Biochemist: A phenylalanine juts from a helix in the middle of this site, on a histidine kinase/HSP90-like ATPase domain-containing protein from unclassified Spirochaetota.

The target is: MSNATEILGTFQEHPAEPVASEAALEVSSTDMLQHWRRVSLSSDFLAKYYSFYFPYREKAKGRISREAAENSISFVLNELIENTAKYSNTPDTAVRVRVRLLERTIQLEVSNAVSVELADGFQASMREVLGGNTEELYLSKLEANLGEARRDSGLGFLTLINDYQVGLGFKFEKTGADICRITVQANMNCEEA

The starting 63-residue minibinder is: MVEKFLYSLKETDDKLEFILRIELGNNAPFTLKFKPKDDKNKEAWEELVEAFKEFVKDLEEDE

Structure prediction before any mutation:
Amino acid sequence: MSNATEILGTFQEHPAEPVASEAALEVSSTDMLQHWRRVSLSSDFLAKYYSFYFPYREKAKGRISREAAENSISFVLNELIENTAKYSNTPDTAVRVRVRLLERTIQLEVSNAVSVELADGFQASMREVLGGNTEELYLSKLEANLGEARRDSGLGFLTLINDYQVGLGFKFEKTGADICRITVQANMNCEEA
Amino acid sequence: MVEKFLYSLKETDDKLEFILRIELGNNAPFTLKFKPKDDKNKEAWEELVEAFKEFVKDLEEDE
């Protein structure tokens, strides 16, 4: 008997806190590629709204501004979408986006259904991202990507960990013959540390 | 001018539900379902309205 589900990192299958607000978006992988600006505008809308609940302080105090919070949320969400959709090789699969406001966290979640082969490659990359010294791995991947036409998904997720202090979790669900649903969950702390 | 019922807000039983539906020709509709926080905060409501107006305007310019 094989286990059809694998979890890496800090993945919350059920929110530990009440969900105060939730947004849901579903777009085919084909529409995602052809209508990226529309997806990005949705991210900007959600980021603008949820930044209201991010801890902010007046600019004169040198703390994160409401605008900086908005940009961070938008950037993280777009990176999740782009890097999760990058593994799609089936143009009609649904990319599902969820954003949840919890008591102390903005939880961003993106899932896509891909071939098991692509999912296995993605899982191996994410084990590397989660298992090593992220600063050394980040610099190594940055140097390796110089001169290449494509960007490694691992670099995008390392940026989220290193520069945005995002907690990342991953879930891999085999949902059919040769089909796996990848779910990436990013948790952004709304509480001052 | 947008006539697609893109922002319909209902407040029932202490719930606020916001459903945004964007219909673009004969393609499958782009749907964003969104439940804002129900904290009865006028400032939060004004921020939502302004963010939504900007979003709709930008969507209409995306041809």

How do they meet?

Structural biologist: The structures and each mutation's effect are inferred from computer predictions, not measured. That phenylalanine, target Phe45, touches binder Leu32 and Phe34 on a strand, and Leu48, Ala51, Phe52 and Phe55 on a helix. The binder strand also pairs with a target strand.

Biochemist: Is F30L/L32Y/F34L/D58L better, worse or the same for binding?

Structural biologist: Far worse, as predicted, with no reliable pose. Binder Phe30, Leu32 and Phe34 normally cover a hydrophobic patch including target Leu25 and Phe45. Reshaping all three probably spoils the fit, though the helix mutation may contribute.

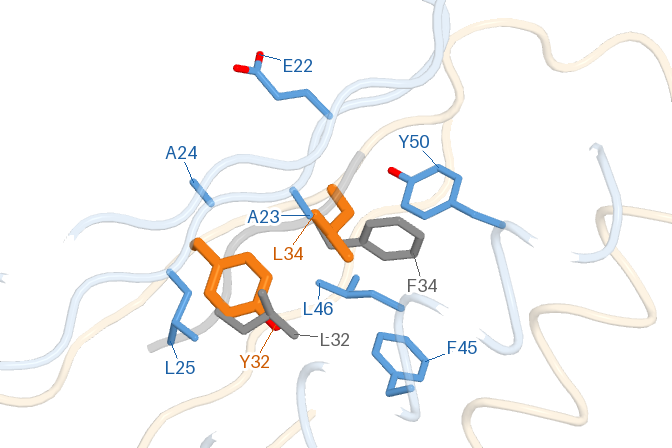
F34L and L32Y overlaid on the parent pose near target Leu25 and Phe45, with old side chains gray, new ones orange and target residues blue. Here and below, any dashes link polar atoms that lie close in one sampled model; the text follows the consensus of the predictions, so the two can differ.

Biochemist: Would you expect L24Y/L32E/A51V/D62E to bind less well than the parent sequence?

Structural biologist: Yes, much weaker binding is expected, and its placement is uncertain. One suspect is binder Glu32, which puts a charge where leucine meets target Leu25 and Phe45.

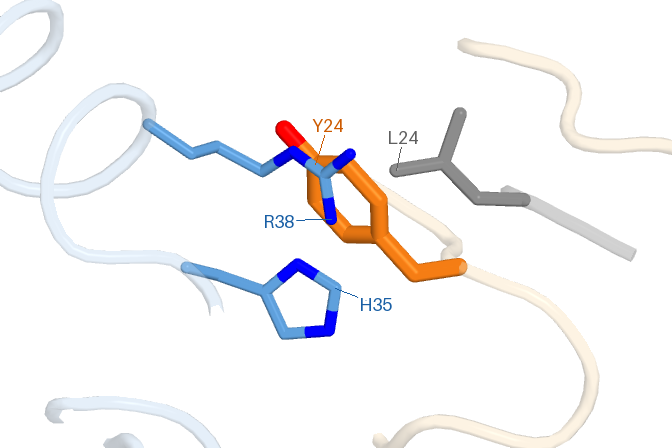
L24Y overlaid on the parent pose near target His35 and Arg38.

Biochemist: Rate F30L/P36L as positive, negative or null for affinity.

Structural biologist: Strongly negative, by prediction, with no convincing complex. In the parent sequence, Phe30 lies against target Leu25, Val27 and Arg38, and loop Pro36 against target Tyr49. Lost bulk and a looser loop could both hurt.

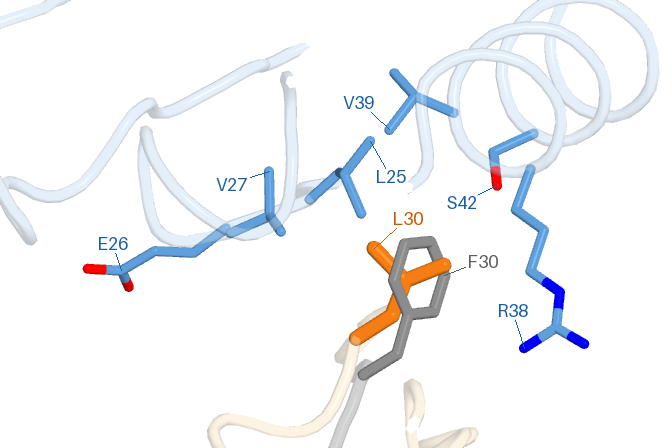
F30L beside target Leu25, Val27 and Arg38.

Biochemist: Does K37W/D39L/L48Y/L59D bind more tightly or more loosely?

Structural biologist: Far more loosely, as modelled, and no pose is trustworthy. Leucine cannot replace binder Asp39's hydrogen bond to target Tyr53, and binder Tyr48 may crowd target Phe45 and Tyr49.

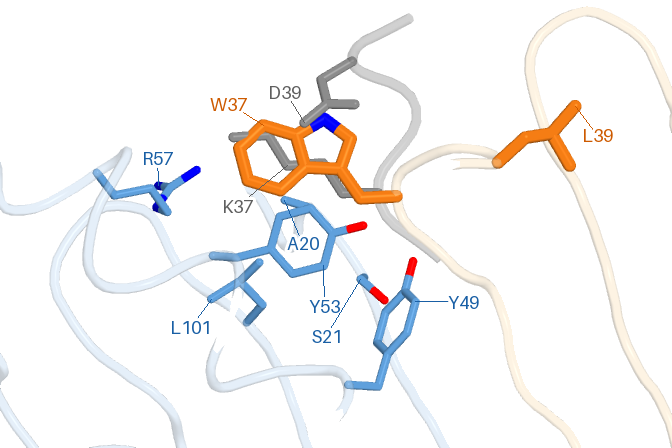
K37W and D39L near target Ala20, Tyr49 and Tyr53.

Biochemist: Is F34L/D58E better, worse or the same?

Structural biologist: Predicted binding is about the same. Binder Leu34 keeps most of phenylalanine's contacts, while binder Leu32 takes over target Leu46. On the helix, binder Glu58 gains a salt bridge to target Arg37 as binder Glu47 loses one to target Arg66. The parent sequence stays.

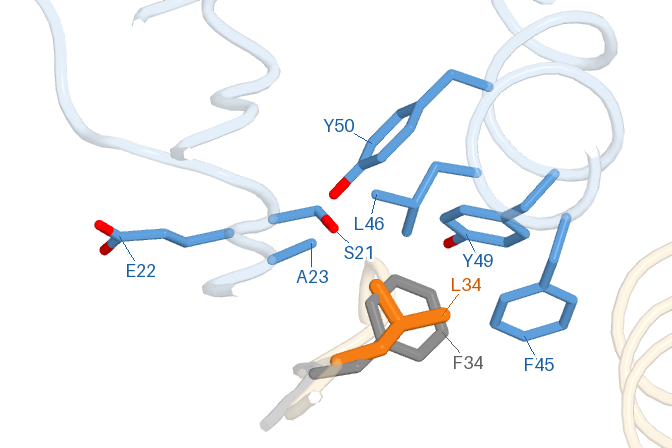
F34L among target Ala23, Phe45, Tyr49 and Tyr50.

Biochemist: Should we anticipate weaker binding from F34Y/E54N?

Structural biologist: Yes, far weaker is predicted, without a dependable pose. Binder Tyr34 may bury a hydroxyl in a hydrophobic pocket, and neutral Asn54 cannot keep the salt bridge to target Lys48.

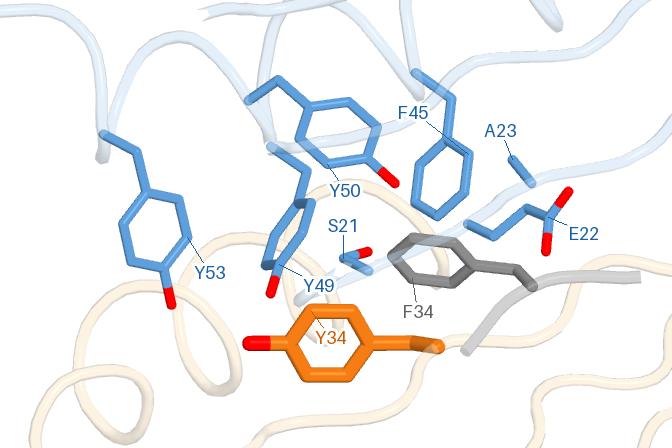
F34Y overlaid on the parent pose near target Phe45, Tyr49 and Tyr50.

Biochemist: How do you rate A28M/D62E for affinity?

Structural biologist: Positive, the prediction says. Binder Ala28 has no lasting contact, whereas the longer methionine reaches from the strand to target Glu26, Val27, Ser28 and Ala94. Binder residue 62 shifts its salt bridge from target Arg38 to Arg37. Either mutation could help, and both enter the parent sequence.

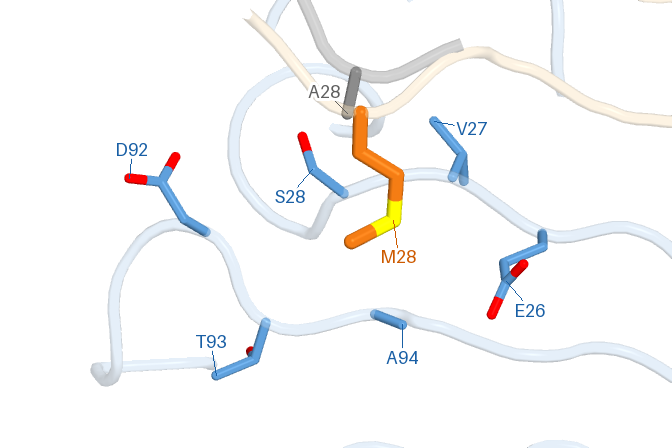
A28M near target Glu26, Val27, Ser28 and Ala94, with the old binder overlaid on the new pose.

Biochemist: Does M1S/N27I hold more tightly or more loosely than that?

Structural biologist: Much more loosely, by prediction. Both binder positions at most graze the target. Binder Met28 loses target Ser28 and Ala94, but the contacts hardly explain so large a drop.

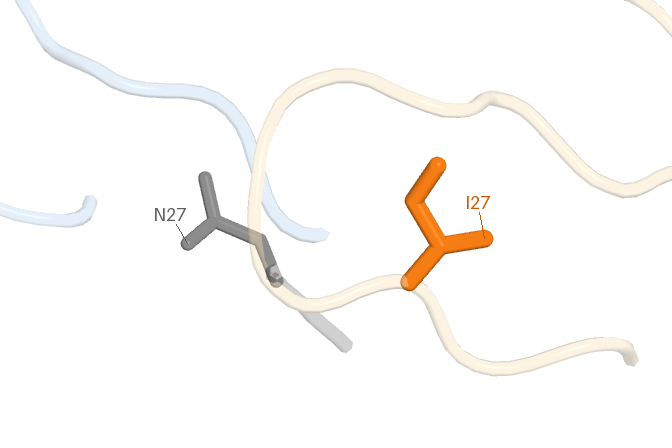
N27I, with the old binder overlaid on the new pose and no target residue close enough to draw.

Biochemist: Is I22N/F34L/K35E/E62Q better, worse or unchanged?

Structural biologist: Far worse, as computed, with no credible placement. Binder Ile22, which rests against target Arg38, turns polar, and Gln62 lacks the charge to pair with target Arg37. Binder Glu35 might also repel target Glu22.

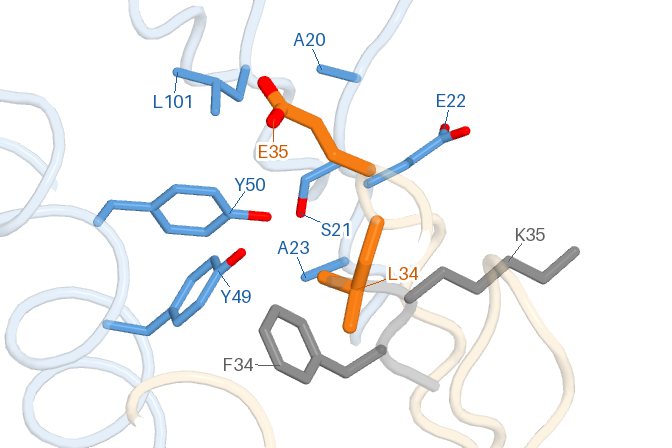
F34L and K35E overlaid on the parent pose near target Ser21, Glu22 and Tyr49.

Biochemist: Would you expect D39T/A51V to bind less well?

Structural biologist: Yes, I expect much weaker binding. Binder Thr39 loses the loop's hydrogen bond to target Tyr53. Binder Val51 keeps target Phe45 and adds Lys48, but its branched side chain may suit the helix poorly.

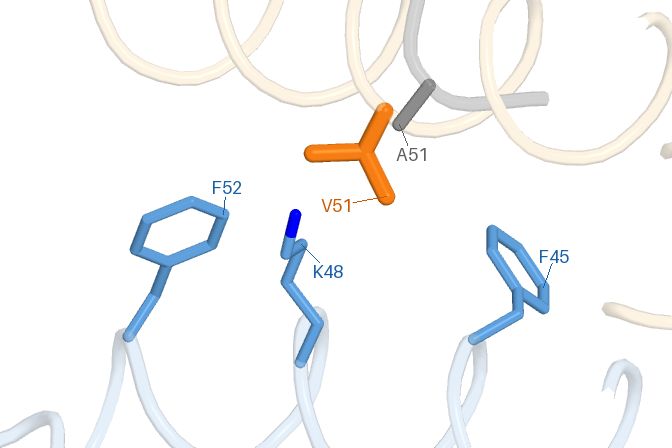
A51V beside target Phe45, Lys48 and Phe52.

Biochemist: Is P36V/A51Y positive, negative or null?

Structural biologist: Strongly negative for predicted affinity. Binder Val36 adds contact with target Ser21, and binder Tyr51 with target Lys48. However, binder Lys35 and Lys37 lose backbone hydrogen bonds to target Ser21 and Tyr49. Despite a new bond to target Ala20, the loop may sit less well.

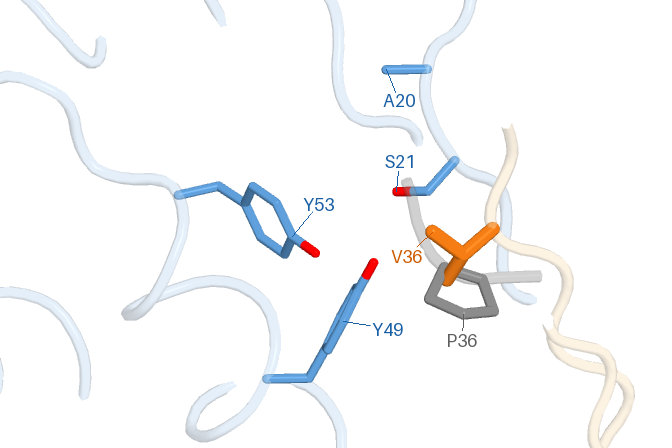
P36V near target Ser21, Tyr49 and Tyr53.

Biochemist: Does P36K/F55L bind more tightly or more loosely?

Structural biologist: Far more loosely, as modelled, with no settled pose. The binder gives up its rigid proline against target Tyr49 and a helix ring against target Leu41, Ser42 and Phe45. This mutant cannot separate the two.

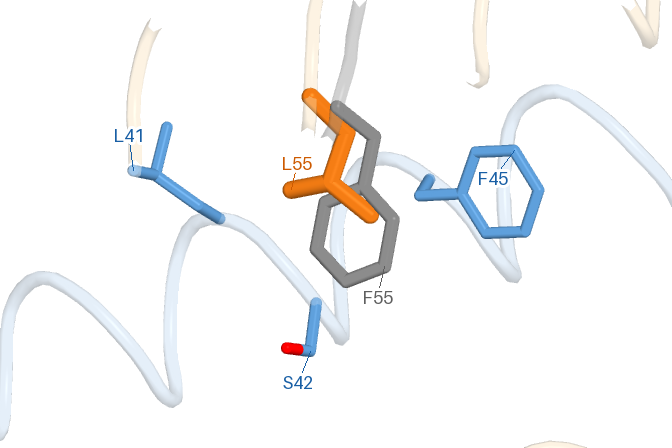
F55L beside target Leu41, Ser42 and Phe45.

Biochemist: Is K37L/E47L better, worse or the same?

Structural biologist: Much worse, by prediction. Binder Leu37 keeps target Tyr53 but loses Ala20, Tyr49 and Leu101, perhaps lacking lysine's reach. Binder Phe34 also loses target Leu46 and Tyr50, while binder residue 47 still touches target Phe52.

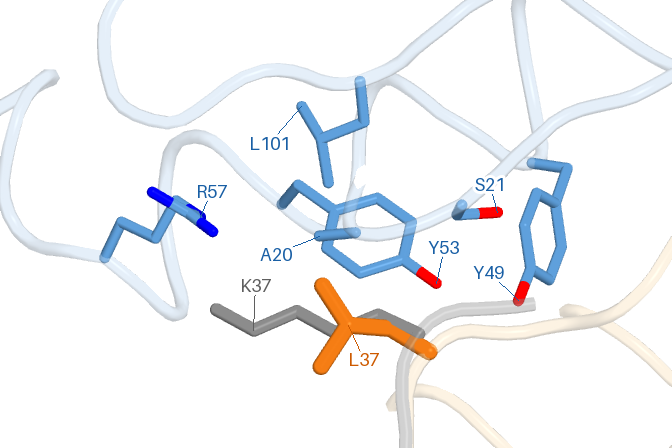
K37L near target Ala20, Tyr53 and Leu101.

Biochemist: Would you anticipate weaker binding from K33R/F55L?

Structural biologist: No, better binding is predicted, and both mutations join the parent sequence. Binder Arg33 keeps the backbone bond to target Ala24, and binder Leu55 keeps target Leu41 and Phe45 but loses Ser42. These contacts don't explain the gain, though it suggests P36K is the liability in P36K/F55L.

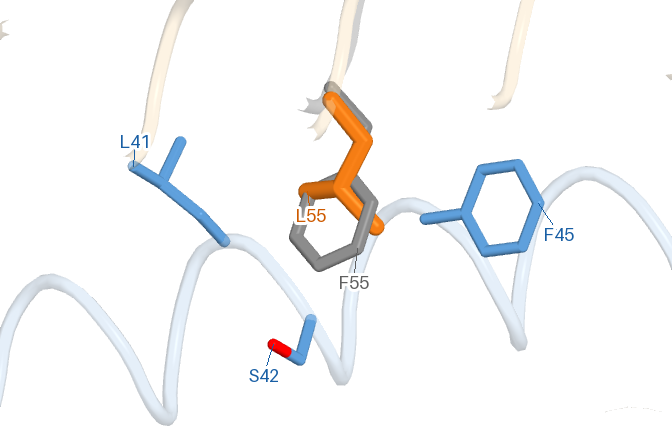
F55L with target Leu41, Ser42 and Phe45.

Biochemist: Rate P29T/A44F/E47L/E63V for affinity.

Structural biologist: Positive, as predicted, so all four are kept. Binder Thr29, which has the backbone NH that proline lacks, pairs with target Ser28 and also hydrogen-bonds to target Asp31. Binder Phe44 reaches from the helix to target Tyr49, while binder Leu47 and Val63 make little or no contact. Longer strand pairing and aromatic packing plausibly outweigh binder Met28's loss of target Ser28 and Ala94.

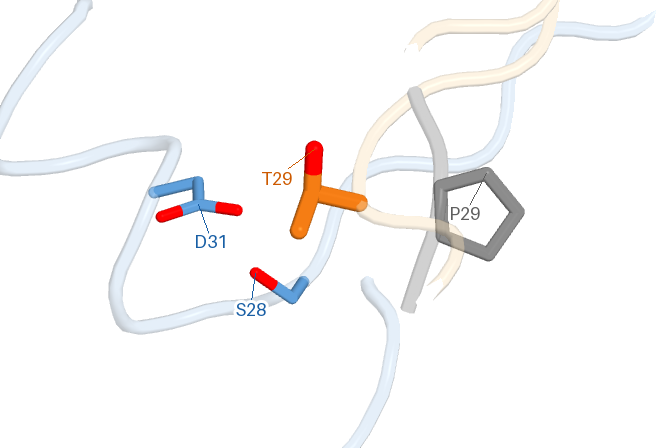
P29T beside target Ser28 and Asp31.

Biochemist: Which design is best overall?

Structural biologist: That mutant, predicted to bind far better than the start, carries A28M/P29T/K33R/A44F/E47L/F55L/D62E/E63V: MVEKFLYSLKETDDKLEFILRIELGNNMTFTLRFKPKDDKNKEFWELLVEAFKELVKDLEEEV

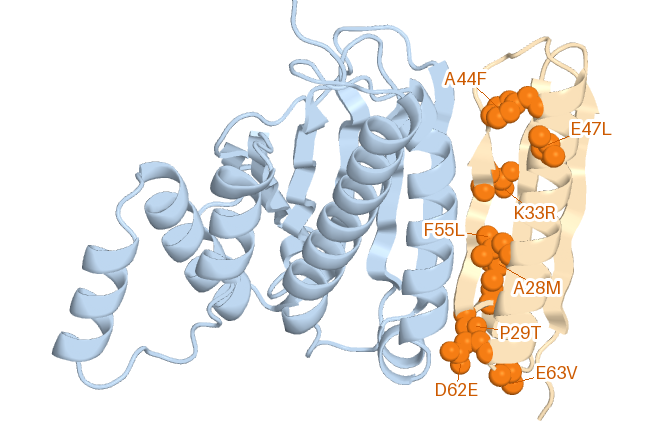
The final complex, with the target pale blue, the binder pale orange and side chains that differ from the start as orange spheres.

Biochemist: What does this target want from a binder?

Structural biologist: The predictions favor a strand whose residues 29, 31, 33 and 35 pair with the target backbone from Ser28 to Glu22. They favor hydrophobic side chains at binder positions 30, 32 and 34, and at 44, 48, 52 and 55, covering target Leu25, Leu41, Phe45 and Tyr49, plus an acid at binder 62 near target Arg37 and Arg38.

They also favor keeping the binder's small Ala51 and its loop residues Pro36, Lys37 and Asp39, and avoiding polar groups at 32 or 34. Because every mutant combines mutations, these individual preferences remain inferences.